User: The target is 2''-aminoglycoside nucleotidyltransferase from Klebsiella pneumoniae.

Target sequence: MDTTQVTLIHKILAAADERNLPLWIGGGWAIDARLGRVTRKHDDIDLTFPGERRGELEAIVEMLGGRVMEELDYGFLAEIGDELLDCEPAWWADEAYEIAEAPQGSCPEAAEGVIAGRPVRCNSWEAIIWDYFYYADEVPPVDWPTKHIESYRLACTSLGAEKVEVLRAAFRSRYAA

Starting minibinder: SELEAAARALRSKGLTPEDYRVLRLMRKLYRSRYGRDGEGADPKLVAIFVRVVRKRGRRFFDLAARSGSFSAAFLAEVRRRL

Predicted complex (target, then binder):
């Protein structure tokens, strides 16, 4: 278990809580959070943040001794010590924050995951799996690192095959030319 | 809504939220191959990136180059094969 990343996640989330700033764990850590256990070593920490409050997340990064690396006007990459944060915005849509071009419900308000005993907000199974559909569309799964195949399989098993196929059909329909 | 406004702002730059999400995925693939500080231009990974750039367009390549996520050598090899 990489306690350095767990400690960093808790520090980020504690600082965000002090500001009443919701953050969502994404990607590989979101899978682990929803499963309630660490399933593998993670290369980075994916975060989803309220897009209009980017400056507050950047301030937390700086307060923790990190720096914002290259900014691209939408998301950003940051570094704290040896750890990499990959930050993507979500925007308010009716009654909740949503990641652009992701299934509705991508950023649940309730803390639906757990990391080392701490309840955490994390992206929905559907949003996590939706990213794997983008990945498969760009890179055949045969070319994926083993850890990505295994994480995808865990997420799909967790959501359930029937729901995954409904979600896949929605993805194909949305991006059919 | 704020979501629609954000998407509209990106489209004015010729990019989409999908472009940034695909960039994130390519970054993860690159870092999985080379680690945080590693560099290289493995032909298979270059070929994958070339295919993505051809599909998504030159603005995607420029986005990737601005991101700081890929080494100059990798980007040069991709550019050479476009």
């Amino acid at each position: 278990m990489d306690t350095t990343q767990v400690t960093l996640i808790h520090k980020i989330l504690a600082a965000a809580d002090e500001r009443n700033l919701p953050l969502w764990i994404g990607g590989g850590w979101a899978i682990d959070a929803r499963l309630g256990r660490v399933t593998r070593k993670h290369d980075d920490i994916d975060l989803t943040f309220p897009g209009e409050r980017r400056g507050e997340l950047e301030a937390i990064v700086e307060m923790l001794g990190g720096r914002v690396m290259e900014e691209l006007d939408y998301g950003f990459l940051a570094e704290i010590g040896d750890e990499l944060l990959d930050c993507e915005p979500a925007w308010w849509a009716d009654e909740a924050y949503e990641i652009a071009e992701a299934p509705q419900g991508s950023c649940p308000e309730a803390a639906e995951g757990v990391i080392a005993g701490r309840p955490v907000r994390c992206n929905s199974w559907e949003a996590i799996i939706w990213d794997y559909f983008y990945y498969a569309d760009e890179v055949p799964p045969v070319d994926w690192p083993t850890k990505h195949i295994e994480s995808y399989r865990l997420a799909c098993t967790s959501l359930g095959a029937e729901k995954v196929e409904v979600l896949r059909a929605a993805f194909r329909s949305r991006y059919a030319a | 809504s704020e979501l629609e406004a954000a998407a509209r702002a990106l489209r004015s730059k010729g990019l989409t939220p999908e472009d940034y999400r695909v960039l994130r995925l390519m970054r993860k693939l690159y870092r999985s191959r080379y680690g945080r500080d590693g560099e290289g231009a493995d032909p298979k990974l270059v070929a994958i990136f070339v295919r993505v750039v051809r599909k998504r367009g030159r603005r995607f390549f420029d986005l990737a180059a601005r991101s700081g996520s890929f080494s100059a050598a990798f980007l040069a090899e991709v550019r050479r094969r476009l």

Advisor: Every structure and binding outcome discussed here is computed, not measured.

User: What do E18V, L25R and S32D do in the first trial?

Advisor: Predicted affinity is higher, and this design becomes the parent. V18 keeps touching target Y134 and Y175 while removing a negative charge near target E101 and E138. R25 gains a salt bridge to target D131, and D32 to target K147. Better charge matching probably helps, though no mutation is isolated.

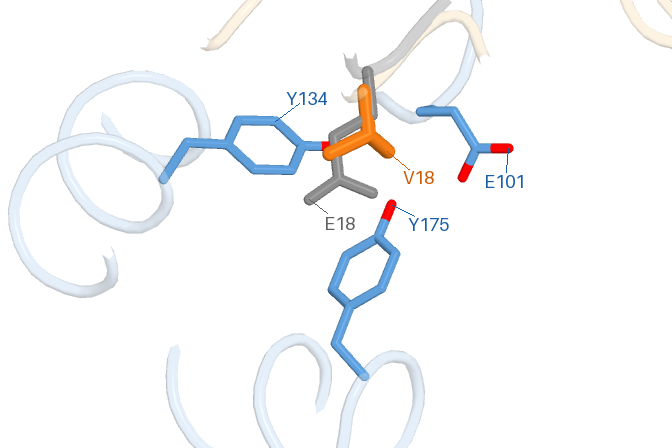
E18V beside target E101, Y134 and Y175, with the old side chain gray, the new one orange and target residues blue. Dashes in these pictures mark polar contacts in a single prediction; the discussion ignores those that don't recur across predictions.

User: What about R24Y, I48R and S67R?

Advisor: The design ranks far lower, so the parent stays. Binder R24 had paired with target E88, and losing that charge may hurt, but there is no reliable model of the new complex to check.

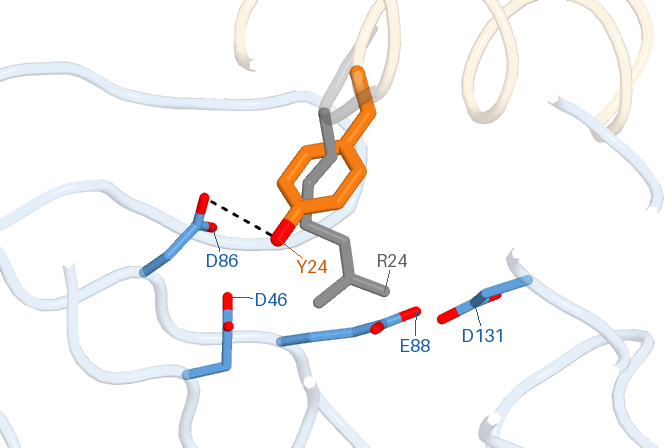
R24Y with target D46, D86, E88 and D131.

User: And L23F, R25F, V53F and K55R?

Advisor: Predicted affinity is lower. F25 lies against target Y135, V139, W144 and H148 but gives up the salt bridge to D131. R55 loses the bridge to target D137, while F23 meets target L72. The added packing may not repay the lost charge pairs.

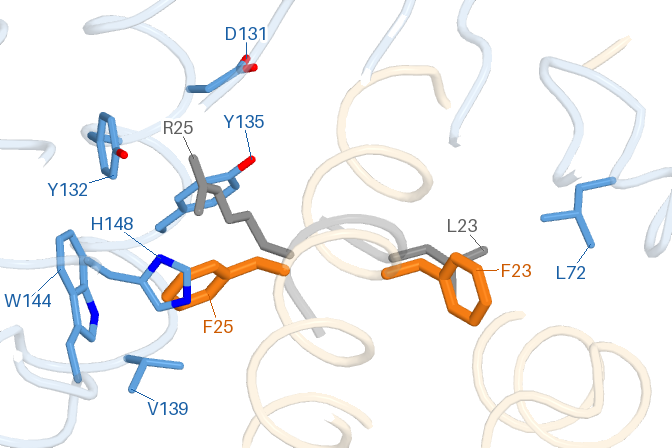
R25F and L23F with target L72, D131, Y135, V139, W144 and H148.

User: How do L3E and G68P fare?

Advisor: The ranking is essentially unchanged, and neither is kept. E3 retains target W91 but loses leucine's contacts with A93 and A100, whereas P68 newly reaches target M69, E70 and L77. Loss and gain may cancel.

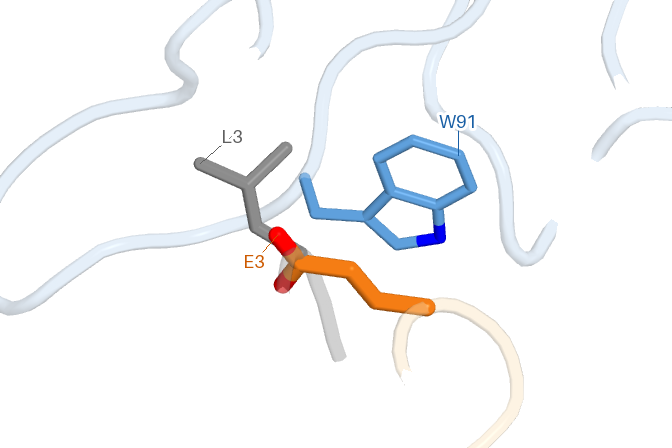
L3E near target W91, with the old binder laid onto the new pose.

User: What happens with S1M, A6I, Y20M and M26Y?

Advisor: Predicted affinity is much lower. I6 and M20 touch the same target residues as their predecessors, and Y26 adds packing on target Y135, E138 and V139. Some neighboring contacts shift, but nothing clearly explains so large a drop.

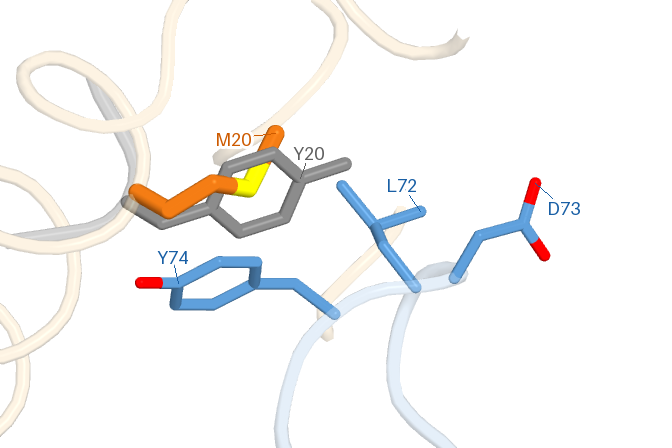
Y20M with target L72, D73 and Y74.

User: What about L3E, D37N and K55R?

Advisor: This trial ranks about level with the parent, which stays. E3 again loses target A93 and A100, and N37 makes no lasting contact. R55 preserves the positive charge and the salt bridge to target E138, though not to D137.

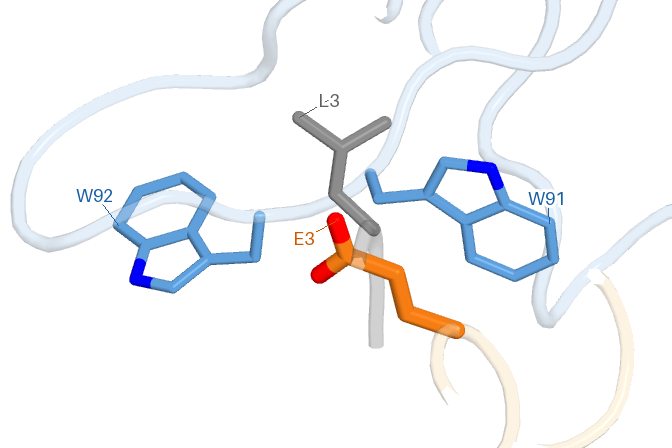
L3E near target W91 and W92, with the old binder overlaid on the new pose.

User: And R51K, L63Y and S69H?

Advisor: These rank lower. K51 loses arginine's hydrogen bond to the backbone of target E138, a possible cost of its shorter reach. H69 trades a hydrogen bond with target E70 for one with E71 and adds packing, while Y63 stays on target L72.

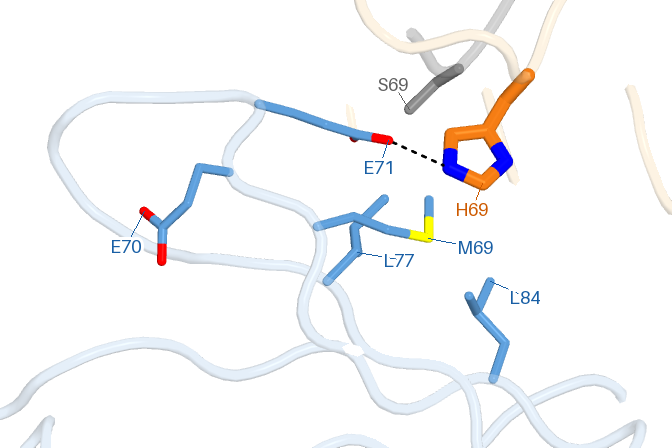
S69H with target M69, E70, E71, L77 and L84.

User: What comes of combining L3E, L23F, K55R and G68P?

Advisor: Predicted affinity is slightly higher, making this the parent. Where L23 only grazed target L72, the larger F23 rests on E70 and L72. P68 also meets target E70, and binder R24 gains salt bridges to target D46 and D86. Each mutation appeared earlier in a set that brought no gain, so the combination seems to matter.

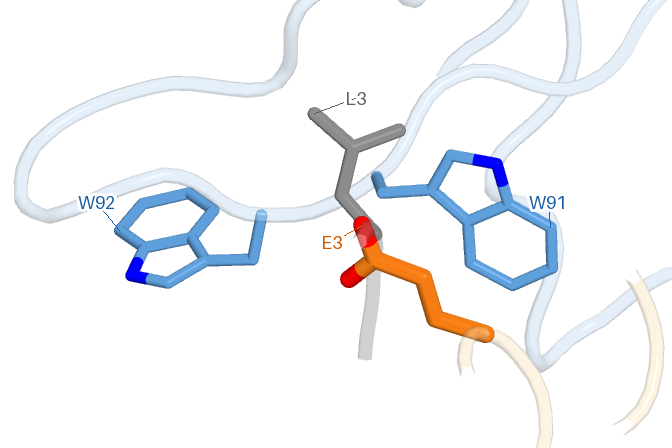
L3E beside target W91 and W92, with the old binder superimposed on the new pose.

User: How about K13V, A64L, A72R and R79E?

Advisor: The design ranks slightly higher, and all are carried forward. V13 gives up a salt bridge to target D73, and the other positions make no consistent target contact. Binder A5 now touches target W91, but the contacts offer no clear reason for the gain.

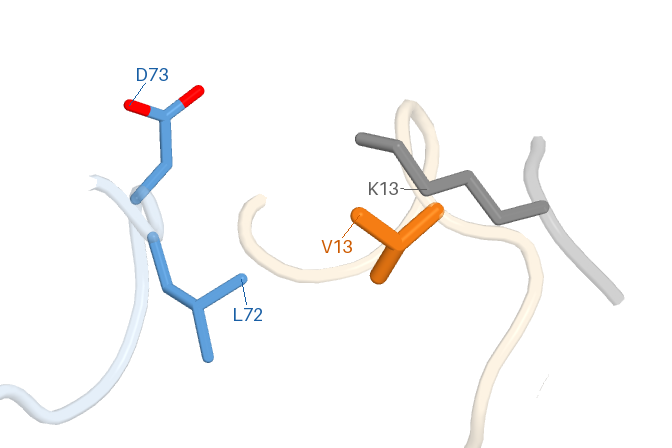
K13V with target L72 and D73.

User: What do D37N and A41V do?

Advisor: Predicted affinity hardly moves, so the parent stands. Both sit in a binder loop and have no stable contact with the target before or after.

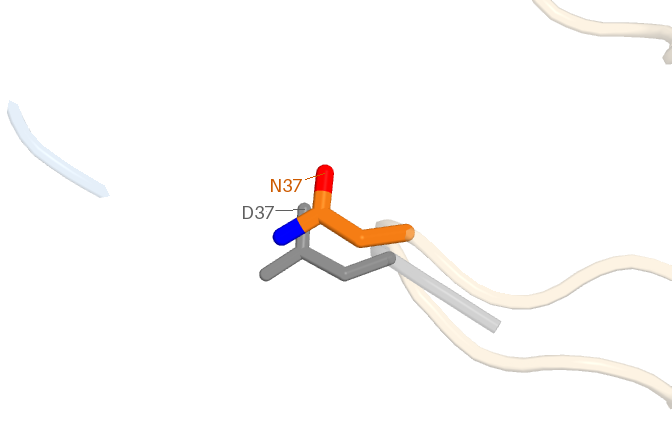
D37N, with no target residue close enough to draw.

User: And V22Y with R25L?

Advisor: The pair ranks slightly higher and gives the new parent. Y22 extends valine's contact with target E138 to Y134. L25 gives up the salt bridge to target D131 and lies against Y135 and E138, while binder D32 gains a hydrogen bond to target H148. Packing around the target's tyrosines apparently can make up for that lost charge pair.

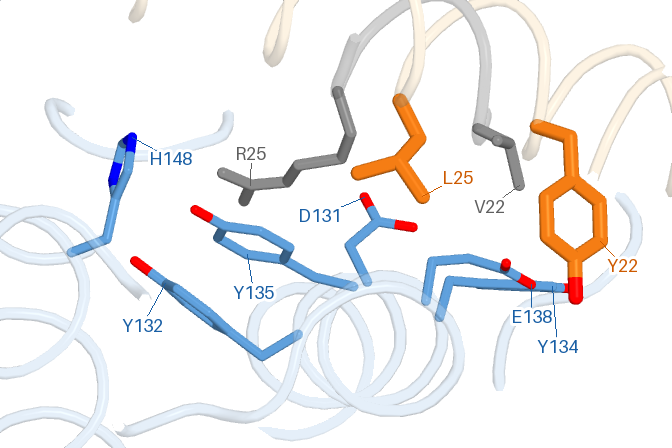
R25L and V22Y with target D131, Y134, Y135, E138 and H148.

User: What follows from Y22V and P68G?

Advisor: Predicted affinity is lower. V22 no longer reaches target Y134, and G68 loses proline's contacts with target M69 and E70. This suggests that at least one of the larger residues is useful.

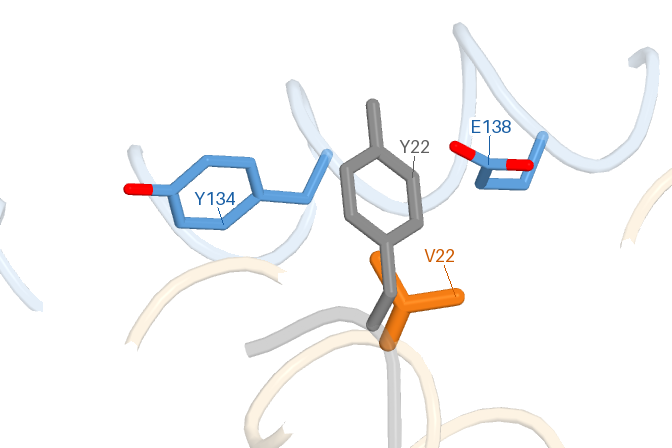
Y22V with target Y134 and E138.

User: What about V18L, F23R, L25R and L29Y?

Advisor: This variant ranks far lower, and its placement on the target is too uncertain to read contacts. In the parent, binder L25 and L29 both lean on target Y135, so crowding is conceivable. R25 was tolerated earlier and cannot simply be blamed.

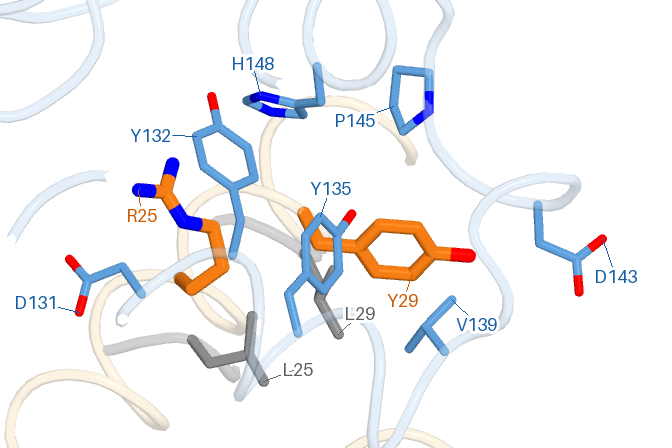
L25R and L29Y with target D131, Y135, V139, P145 and H148.

User: How do P17R, Y22S, R36K and S69V compare?

Advisor: They rank lower than the parent. R17 adds a salt bridge to target E88 and a hydrogen bond to Y74, and K36 still pairs with target E79. S22 hydrogen-bonds to target E138 but loses Y134, so the missing ring may outweigh the new polar contacts.

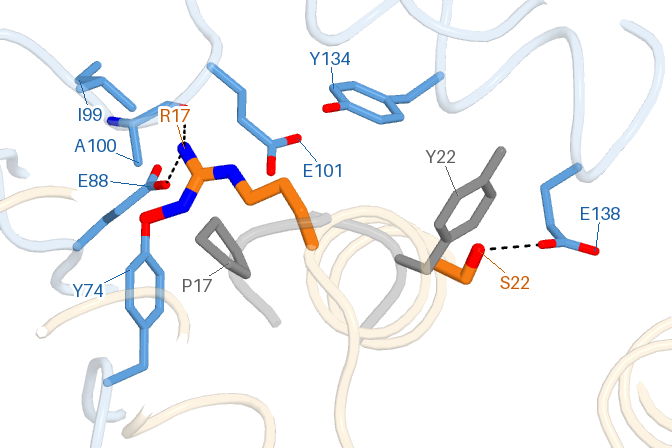
P17R and Y22S with target Y74, E88, A100, Y134 and E138.

User: And V18R, R31Y and R36N?

Advisor: Predicted affinity is lower. Y31 loses the salt bridge to target D44, and N36 the one to target E79. Although R18 adds contact with target Y134 and Y175, removing positive charges from these acidic patches plausibly costs more.

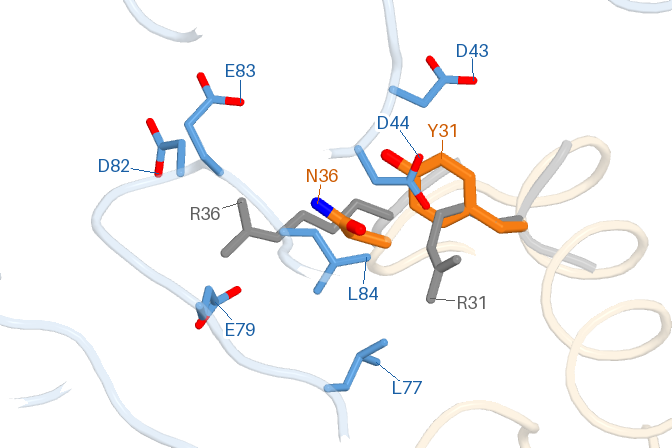
R36N and R31Y with target D43, D44, E79, D82 and L84.

User: What happens with P17S, Y20M, Y22V and D32H?

Advisor: The result ranks lower. S17 only brushes target A100, M20 loses target G75 and E88, and V22 loses target Y134. H32 hydrogen-bonds to target D43 but forfeits the salt bridge to K147. Any of these losses could contribute.

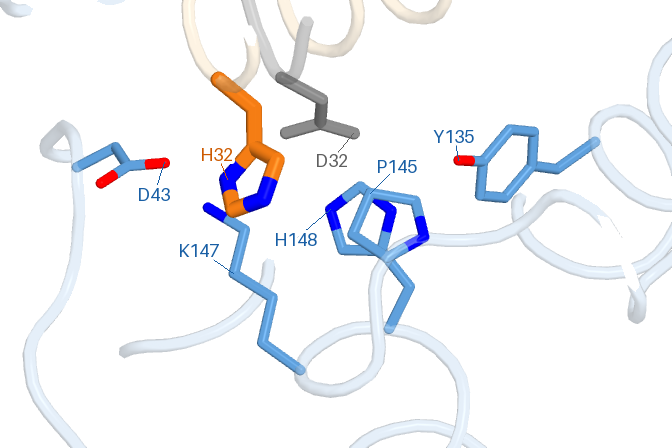
D32H with target D43, P145, K147 and H148.

User: What about R24Y, R31M and D32E?

Advisor: Predicted affinity is lower here. Y24 hydrogen-bonds to the backbone of target G75 but loses arginine's salt bridges to D46, D86 and E88. M31 drops the bridge to target D44, and E32, despite keeping its charge, drops that to target K147. Weaker charge pairing is the likely cause.

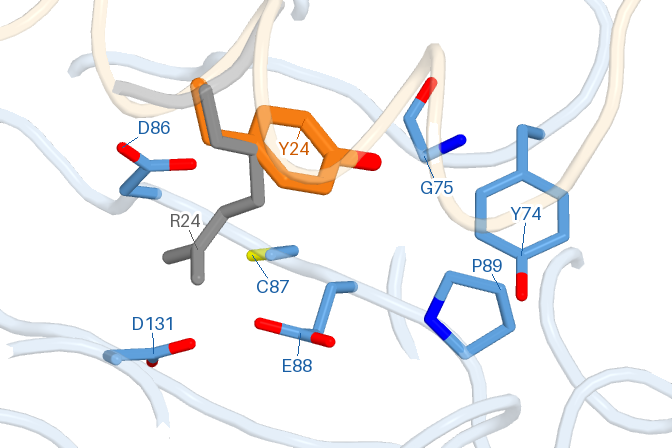
R24Y with target Y74, G75, D86 and E88.

User: And A7K, R24K and D32S?

Advisor: This set ranks lower. K24 keeps salt bridges to target D86 and E88 but misses D46, perhaps because lysine spans less than arginine's broad tip. S32 loses the bonds to target K147 and H148, and K7 finds no steady partner.

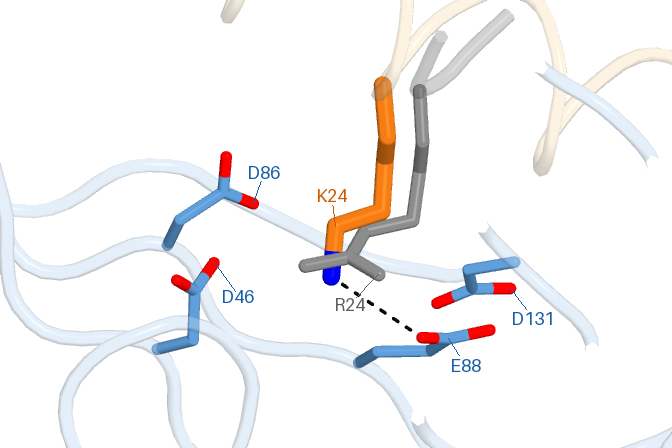
R24K with target D46, D86, E88 and D131.

User: Which design is best overall, and what does this target want?

Advisor: The parent formed by V22Y and R25L ranks highest, with predicted affinity far higher than the start and a confidently modelled interface. It carries L3E, K13V, E18V, V22Y, L23F, S32D, K55R, A64L, G68P, A72R and R79E, with position 25 back to leucine.

Final sequence: SEEEAAARALRSVGLTPVDYRYFRLMRKLYRDRYGRDGEGADPKLVAIFVRVVRRRGRRFFDLLARSPSFSRAFLAEVERRL

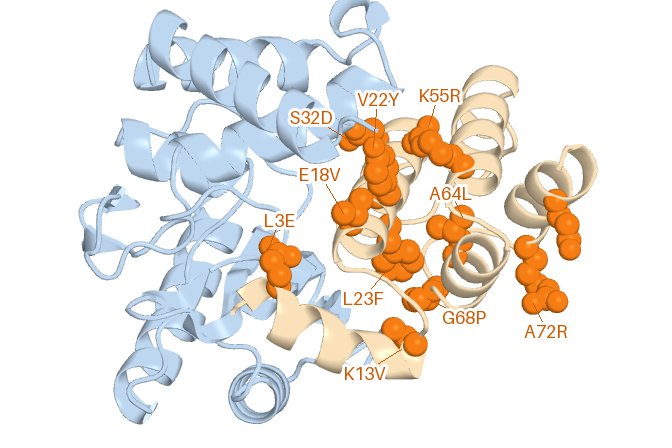
The final complex, with the target pale blue, the binder pale orange and side chains that differ from the start as orange spheres.

The predictions favor a binder whose second helix lays positive side chains along the target's acidic surface. Binder R21, R24, R27, K28 and R31 collectively pair with target D44, D46, E70, D86, E88 and D131. Beyond that helix, R36 reaches target E79, and R51 and R55 meet target E138. Binder position 32 instead appears to suit aspartate, facing target K147 and H148.

Around these charges, the favored designs pack uncharged residues: Y20 on target Y74, V18 on target E101, Y22 on target Y134, L25 and L29 on target Y135, and F23 and P68 on target E70.

The predictions argue against replacing binder R24 or D32, neutralizing R31 and R36, or removing the rings at 20 and 22. Because the mutations came in groups, each single-position preference remains an inference.